# Designing a minibinder against a DUF1772 domain

A surface that mixes charges, greasy side chains and exposed backbone poses a chemical problem: a binder must cover the nonpolar parts while giving partners to the polar groups it buries. Our target, a DUF1772 domain-containing protein from Pseudomonadota, presents such a surface across loops and neighboring helices. All structures and effects on binding described here come from prediction, not from laboratory tests.

Target: MVGVLVFAVAALWFGNSGERWFPLLDGANLLFHEFGHPFFGLFSAPLMVYGGTLAQLIFPVATAVSFYRTGAIASFAICVIWGLQNCFNIARYMADARVQLLPLVGGGEHDWTEILSRWGWLQADTRLAAWLTALGWLGIGYCCFWLIRRWRQERRQP

Starting binder: PYKILHRAQREYSGKIRKYLKDNPDLSPEELAKVRDALRDIADALYDDDLSDEEYYRKAEKAVKDLSKETAEGILEIAKEGRRLFLYYKALAQA

In silico complex, binder last:
Amino acid sequence: MVGVLVFAVAALWFGNSGERWFPLLDGANLLFHEFGHPFFGLFSAPLMVYGGTLAQLIFPVATAVSFYRTGAIASFAICVIWGLQNCFNIARYMADARVQLLPLVGGGEHDWTEILSRWGWLQADTRLAAWLTALGWLGIGYCCFWLIRRWRQERRQP
Amino acid sequence: PYKILHRAQREYSGKIRKYLKDNPDLSPEELAKVRDALRDIADALYDDDLSDEEYYRKAEKAVKDLSKETAEGILEIAKEGRRLFLYYKALAQA
């Protein structure tokens, strides 16, 4: 339980301070992101631009479901927080849609410039990113509350 | 309508990235101010109702908080961005 809460604090800290980059974890998220482009592009060319973001969310969600089904509650909670930490990773990239200053791994087009242009919401890039950041805070906060409540209930039983 | 400006945006953003690569000594604080200025300029680039004078005034206002050297560099790129966006809009009419 303590290790999960430390991870949650780390996710909130790294995702919301400095460069908004969680060392190692966001490197792994980037690898999943870049893998998602060709994977979803095989099924639909229009989906390719969404594929990076989809893949970086699918891996934590699929892993969380797997741990939940086996009853590994601490591992499940870590994966849920990992999935929610991606809100900060995605928000950082989304907020860059108008300025395009972040380095583009793999070369080519900025995903969120294309996506938000398709939606007609390019000028809202930082506002949408702020909403996503808020959802990350709320999600991680709820997960921590759920864990603490569960832990207190377990300790109260004789 | 955003599709024709996609080429203009790519060229403009490329010039900005080159400028920042050529000026690596900018502090994190100054880079944050540059990002804010670039967002204001991007909004002006996409605004179809602005005259050149109105655009340049908005660009000058956007860089007001930057150092003199940085402001001059960004403004030069903003002027090129205006020309690029107008060029591609004209091509869309042809």

The binder has 94 residues, and every residue below numbered 95 or higher is the target's. Initially, binder helix 1 runs along target R98, Q100 and L101 and reaches E109 and S117, while helix 2 meets R98, V99, Q123 and T126. Each round makes replacements in the working design, the best so far.

## Round 1

The predicted effect of H6→N/R17→Q on binding is favorable, and both replacements are carried forward. On helix 1, H6 only grazes target E109 and E114, whereas N6 rests against S117. Q17 keeps the hydrogen bond from R17 to the Q100 backbone. The binder shifts, and its R39 leaves the like charge of target R98. Less repulsion may help, but neither replacement can take sole credit.

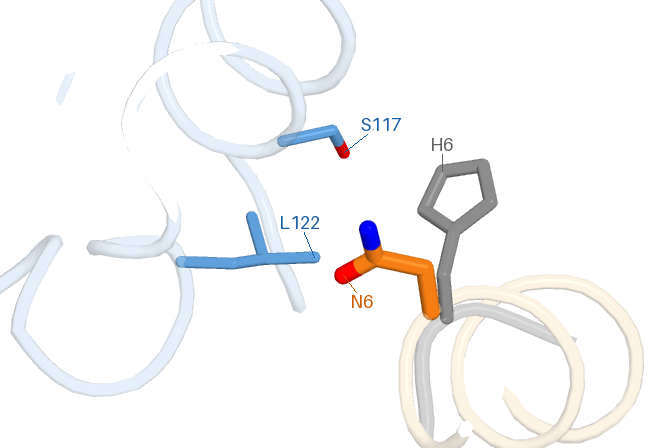
H6→N near target S117 and L122, with the old binder laid onto the new pose, the old side chain gray, the new one orange and target residues blue. Each close-up shows one of several predicted models, with close polar atoms joined by dashes; the text counts only contacts that most of the models share.

## Round 2

For Y2→H/Q9→N, the prediction is again favorable, so the pair joins the working design. Position 2 trades contact with target Q123 for G120. N9, one methylene shorter than glutamine, still hydrogen-bonds to the R98 backbone and lies against R98 and L122. Elsewhere, binder R39 gains a backbone hydrogen bond to A95, while S13 loses one to R98. Smaller side chains may let helix 1 sit more snugly.

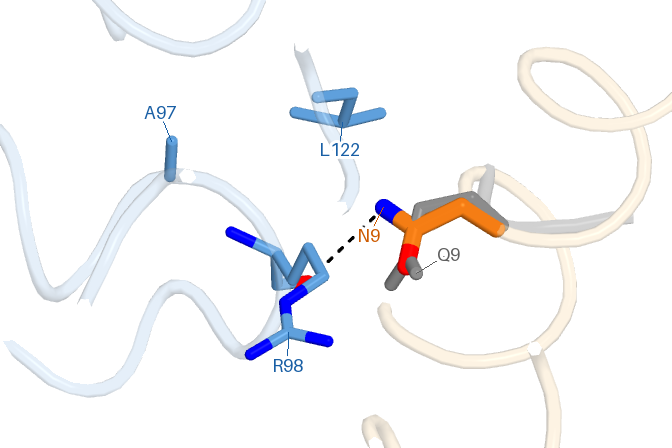
Q9→N beside target A97, R98 and L122.

## Round 3

With S13→E/L20→Q, the binder is predicted to underperform the working design badly, and no reliable bound arrangement emerges. Both positions face the target loop from helix 1, S13 against Q100 and L20 against L101. Glutamate may crowd the loop, while glutamine would replace a leucine pairing with a polar contact.

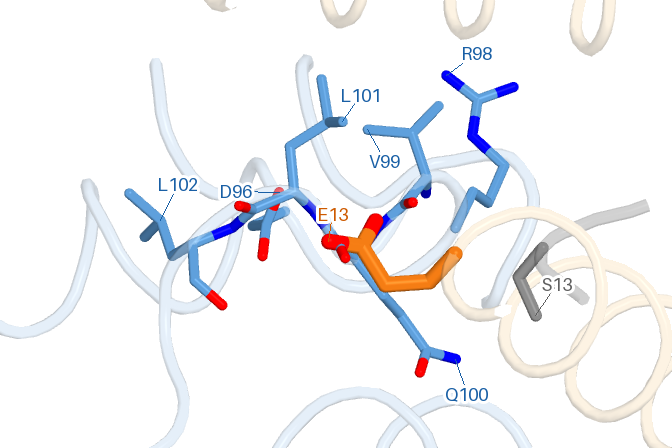
S13→E laid onto the earlier pose, near target R98, V99, Q100 and L101.

## Round 4

The binder is altered by N6→G/Y12→E, and its modelled grip loosens sharply, leaving its placement uncertain. In the working design, N6 both touches target S117 and hydrogen-bonds to its backbone. Glycine has no side chain to do this and tends to destabilize helices. Y12 merely brushes V99, though glutamate there could also disturb the binder's own fold.

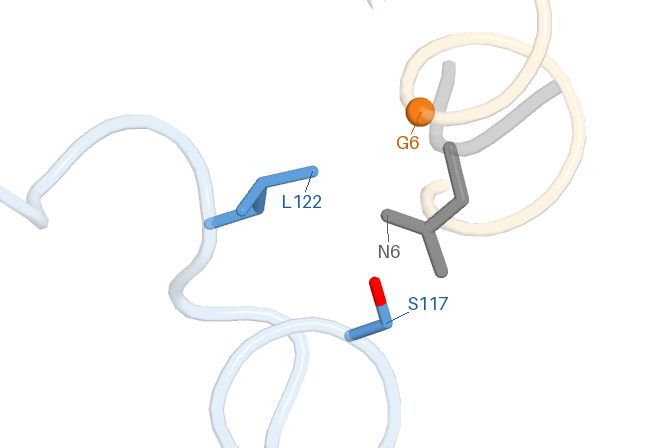
N6→G laid onto the earlier pose, near target S117 and L122.

## Round 5

The computed effect of N9→E/D43→E is strongly detrimental, with no dependable docking. Glutamate lacks the amide hydrogens that N9 can offer the target R98 backbone. On helix 2, D43 forms a salt bridge with R98; glutamate keeps the charge but reaches farther, which may spoil the geometry.

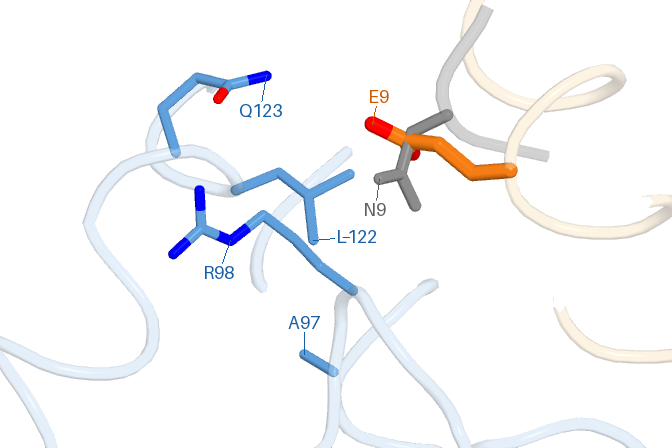
N9→E near target A97, R98, L122 and Q123.

## Round 6

For Q17→H/D43→W, the forecast is highly unfavorable, and the complex cannot be placed with confidence. Tryptophan removes the negative partner of target R98. Histidine can hydrogen-bond, but its rigid ring may miss the Q100 backbone that flexible glutamine and arginine both reach.

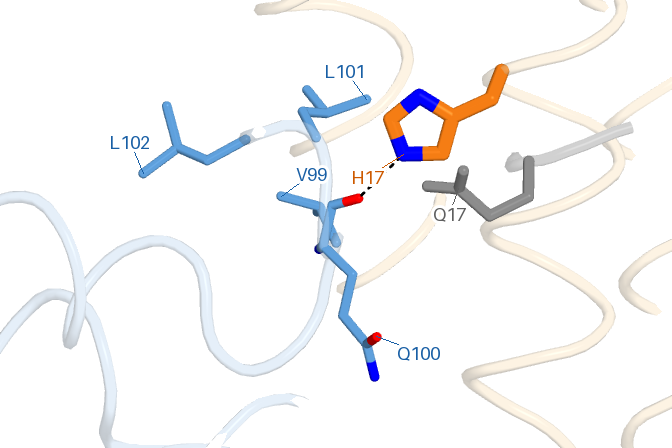
Q17→H beside target V99, Q100, L101 and L102.

## Round 7

Carrying N6→L/A42→Y, the binder is expected to fall far short of the working design. L6 touches target E114 in place of the hydrogen bond to S117. On helix 2, Y42 adds L122 to alanine's contact with R98. The binder moves, gaining a salt bridge from R10 to E109 but losing the contacts of H2 with G120, N9 with L122 and I16 with V99. New contacts need not repay those they displace.

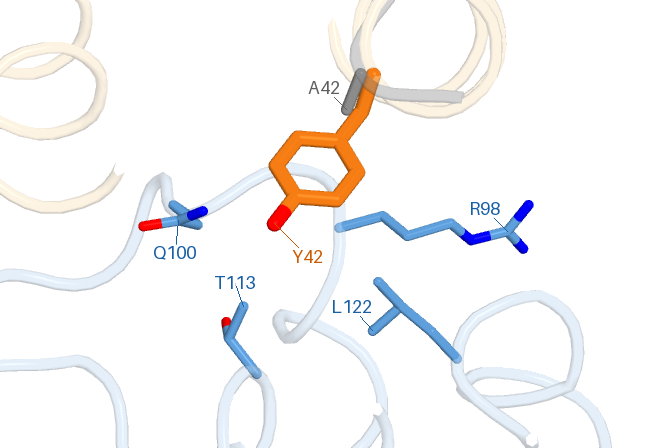
A42→Y near target R98, Q100, T113 and L122, with the old binder laid onto the new pose.

## Round 8

N6→Q/L38→W greatly weakens the predicted hold, and no trustworthy complex results. Glutamine keeps the amide but may overshoot the target S117 backbone. L38, on helix 2, lies against V99, where tryptophan may be too bulky despite being hydrophobic.

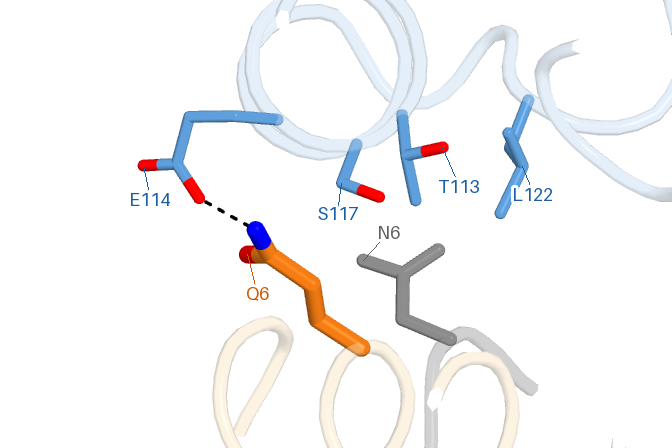
N6→Q near target T113, E114, S117 and L122.

## Round 9

The modelled effect of Y12→I/Q17→P is severely detrimental, with no clear binding position. Y12 has little contact with target V99 to lose. Proline is the likelier culprit, since it cannot replace the hydrogen bond to the Q100 backbone and tends to kink a helix.

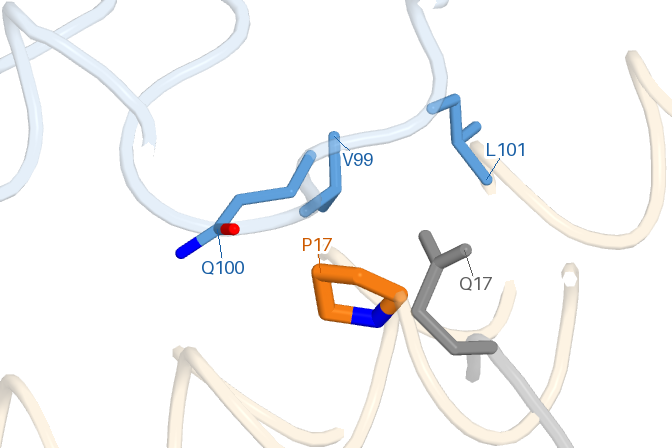
Q17→P beside target V99, Q100 and L101.

## Round 10

The prediction for S13→N/A42→E is very unfavorable, and the docking is unreliable. Both original side chains are small, with S13 against target Q100 and A42 against R98. Glutamate might seem a natural partner for arginine, but these positions may have little room for larger polar groups.

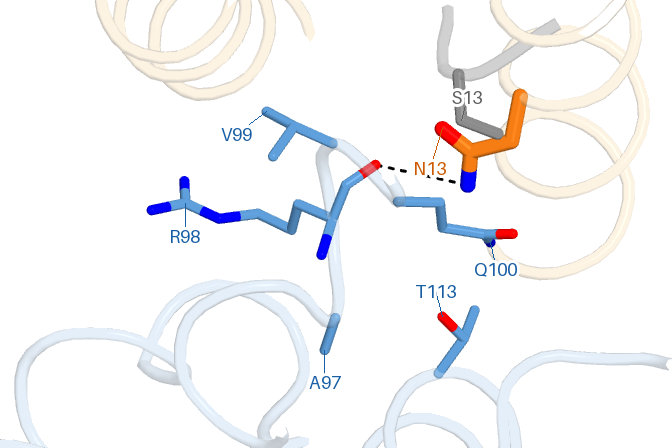
S13→N near target R98, V99, Q100 and T113.

## Round 11

With N6→L/I16→V, the binder performs far below the working design in the model and finds no convincing placement. Leucine again forfeits the hydrogen bond to target S117. Valine shortens a helix 1 side chain that covers V99 and L101, possibly leaving a gap.

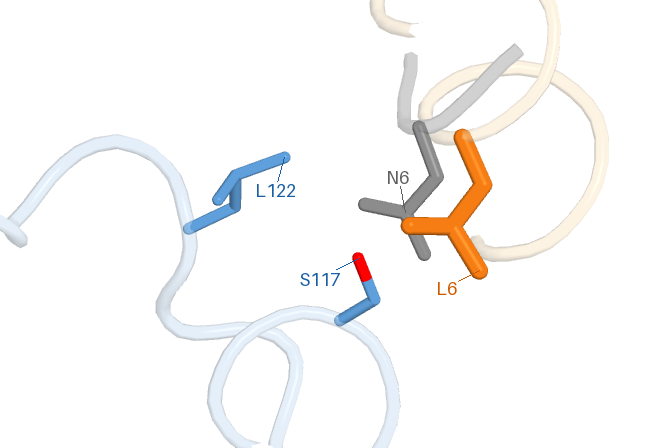
N6→L laid onto the earlier pose, near target S117 and L122.

## Round 12

After R39→Y/D43→S, the computed grip is much looser and the bound position is uncertain. On helix 2, R39 hydrogen-bonds to the target A95 backbone and lies along A95, V99 and T126, a path a stiff ring may not follow. Serine also gives up the salt bridge to R98.

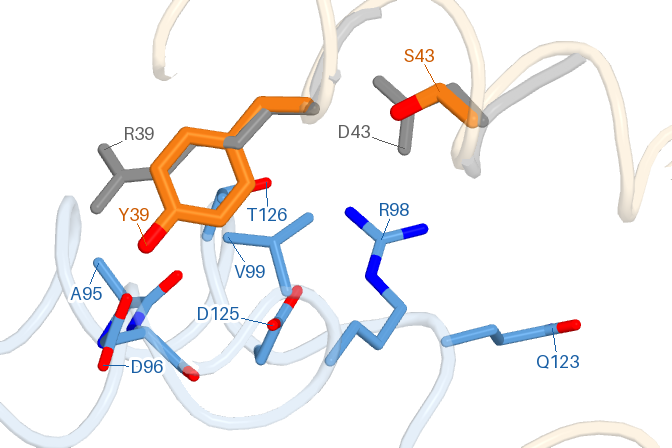
R39→Y/D43→S laid onto the earlier pose, near target A95, R98, V99, Q123 and T126.

## Round 13

The expected effect of L20→M/Y46→N is markedly detrimental. M20 still meets target L101. On helix 2, however, Y46 covers R98 and Q123, whereas N46 hardly reaches Q123. Helix 1 also loses contacts with G120 and S117, along with the hydrogen bond from N9 to R98. The ring may therefore help seat the whole binder.

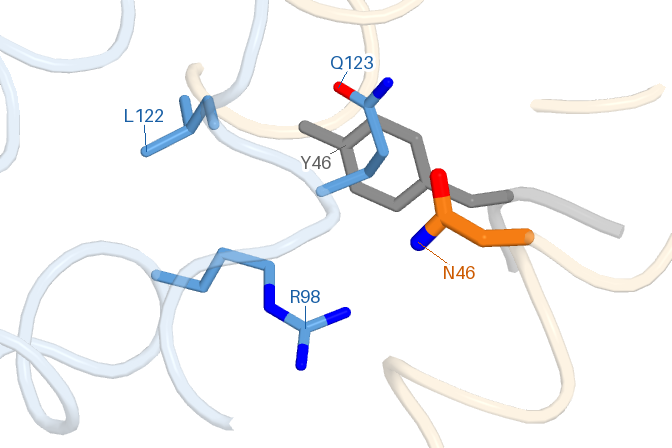
Y46→N near target R98, L122 and Q123.

## Round 14

For L20→I/A42→M, predicted binding is worse. I20 still touches target L101 and M42 still touches R98, but binder R39 loses its hydrogen bond to A95. Methionine may nudge helix 2, although such similar contacts do not clearly explain the decline.

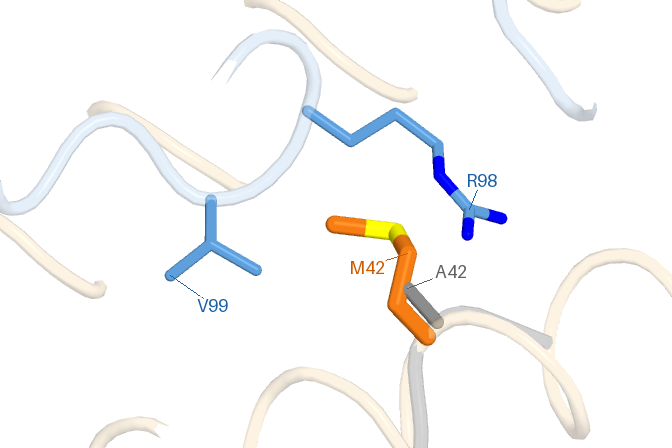
A42→M beside target R98 and V99.

## Round 15

With Y46→F/A94→Q, the binder is predicted to outperform the working design, and both replacements are kept. F46 retains target R98 and Q123 and adds L122, so dropping the hydroxyl plausibly suits this nonpolar neighbor. Position 94, at the binder's tail, has no lasting target contact either way, making F46 the likelier contributor. The gain comes even though I16 loses L101 and R39 loses its hydrogen bond to A95.

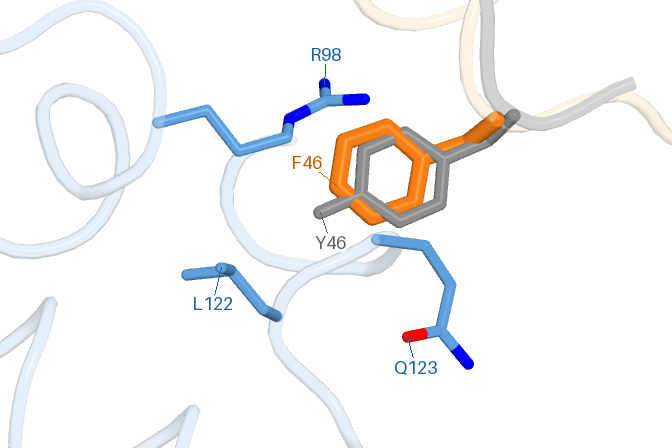
Y46→F near target R98, L122 and Q123.

## Round 16

N6→Y/E54→A loosens the modelled grip. Y6 touches target T113 and S117 but lacks the backbone hydrogen bond of N6, and binder L38 loses contact with L101. Position 54, on helix 3, makes no consistent contact, so the lost hydrogen bond is the more plausible cause.

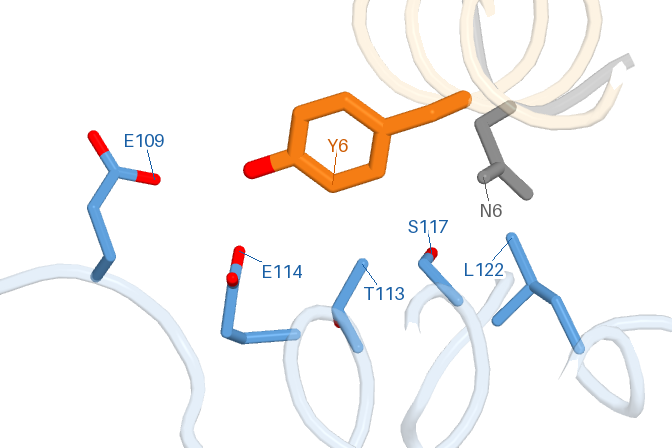
N6→Y near target E109, T113, E114, S117 and L122.

## Round 17

The predicted effect of L20→I/D43→F is strongly detrimental, with no credible bound arrangement. Isoleucine at position 20 still reaches target L101 in round 14, so suspicion falls on phenylalanine, which cannot form the salt bridge to R98.

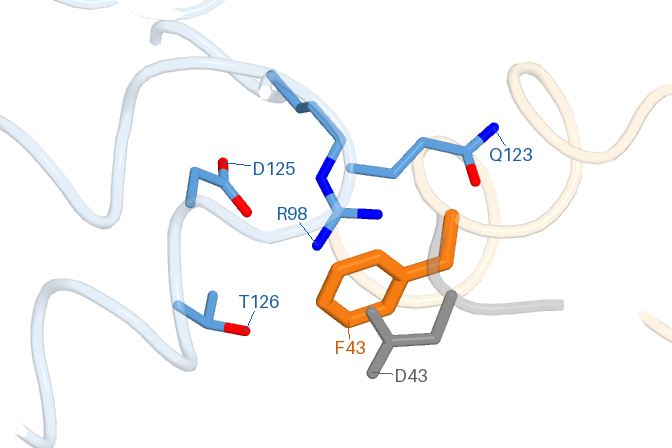
D43→F near target R98, Q123, D125 and T126.

## The resulting design

The best design comes from round 15 and carries Y2→H/H6→N/Q9→N/R17→Q/Y46→F/A94→Q. It is predicted to bind far better than the starting binder, with a confidently modelled interface.

Final binder: PHKILNRANREYSGKIQKYLKDNPDLSPEELAKVRDALRDIADALFDDDLSDEEYYRKAEKAVKDLSKETAEGILEIAKEGRRLFLYYKALAQQ

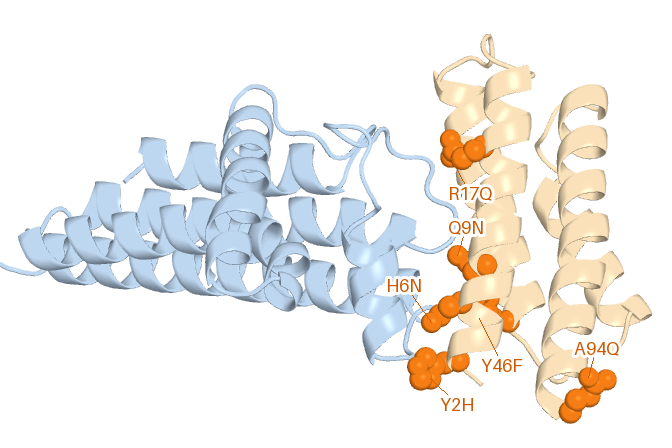
The final complex, with the target pale blue, the binder pale orange and side chains that differ from the start as orange spheres.

## What this target wants

Because replacements come in pairs, these preferences are inferences. On binder helix 1, the predictions favor neutral amides that reach the target's backbone: N6 to S117, N9 to R98 and Q17 to Q100. H2 sits by G120, and small S13 by Q100. Aliphatic I16, L20 and L38 cover the target's V99 and L101, while R39 lies along A95, V99 and T126.

Target R98 is the hub, and on helix 2 the predictions favor meeting it with a small A42, a short acidic D43 and an aromatic F46 that also covers L122 and Q123. They argue against enlarging positions 13, 38 and 42, putting acid at 9 or proline at 17, losing the ring at 46, and replacing N6 or D43, even with their longer chemical relatives.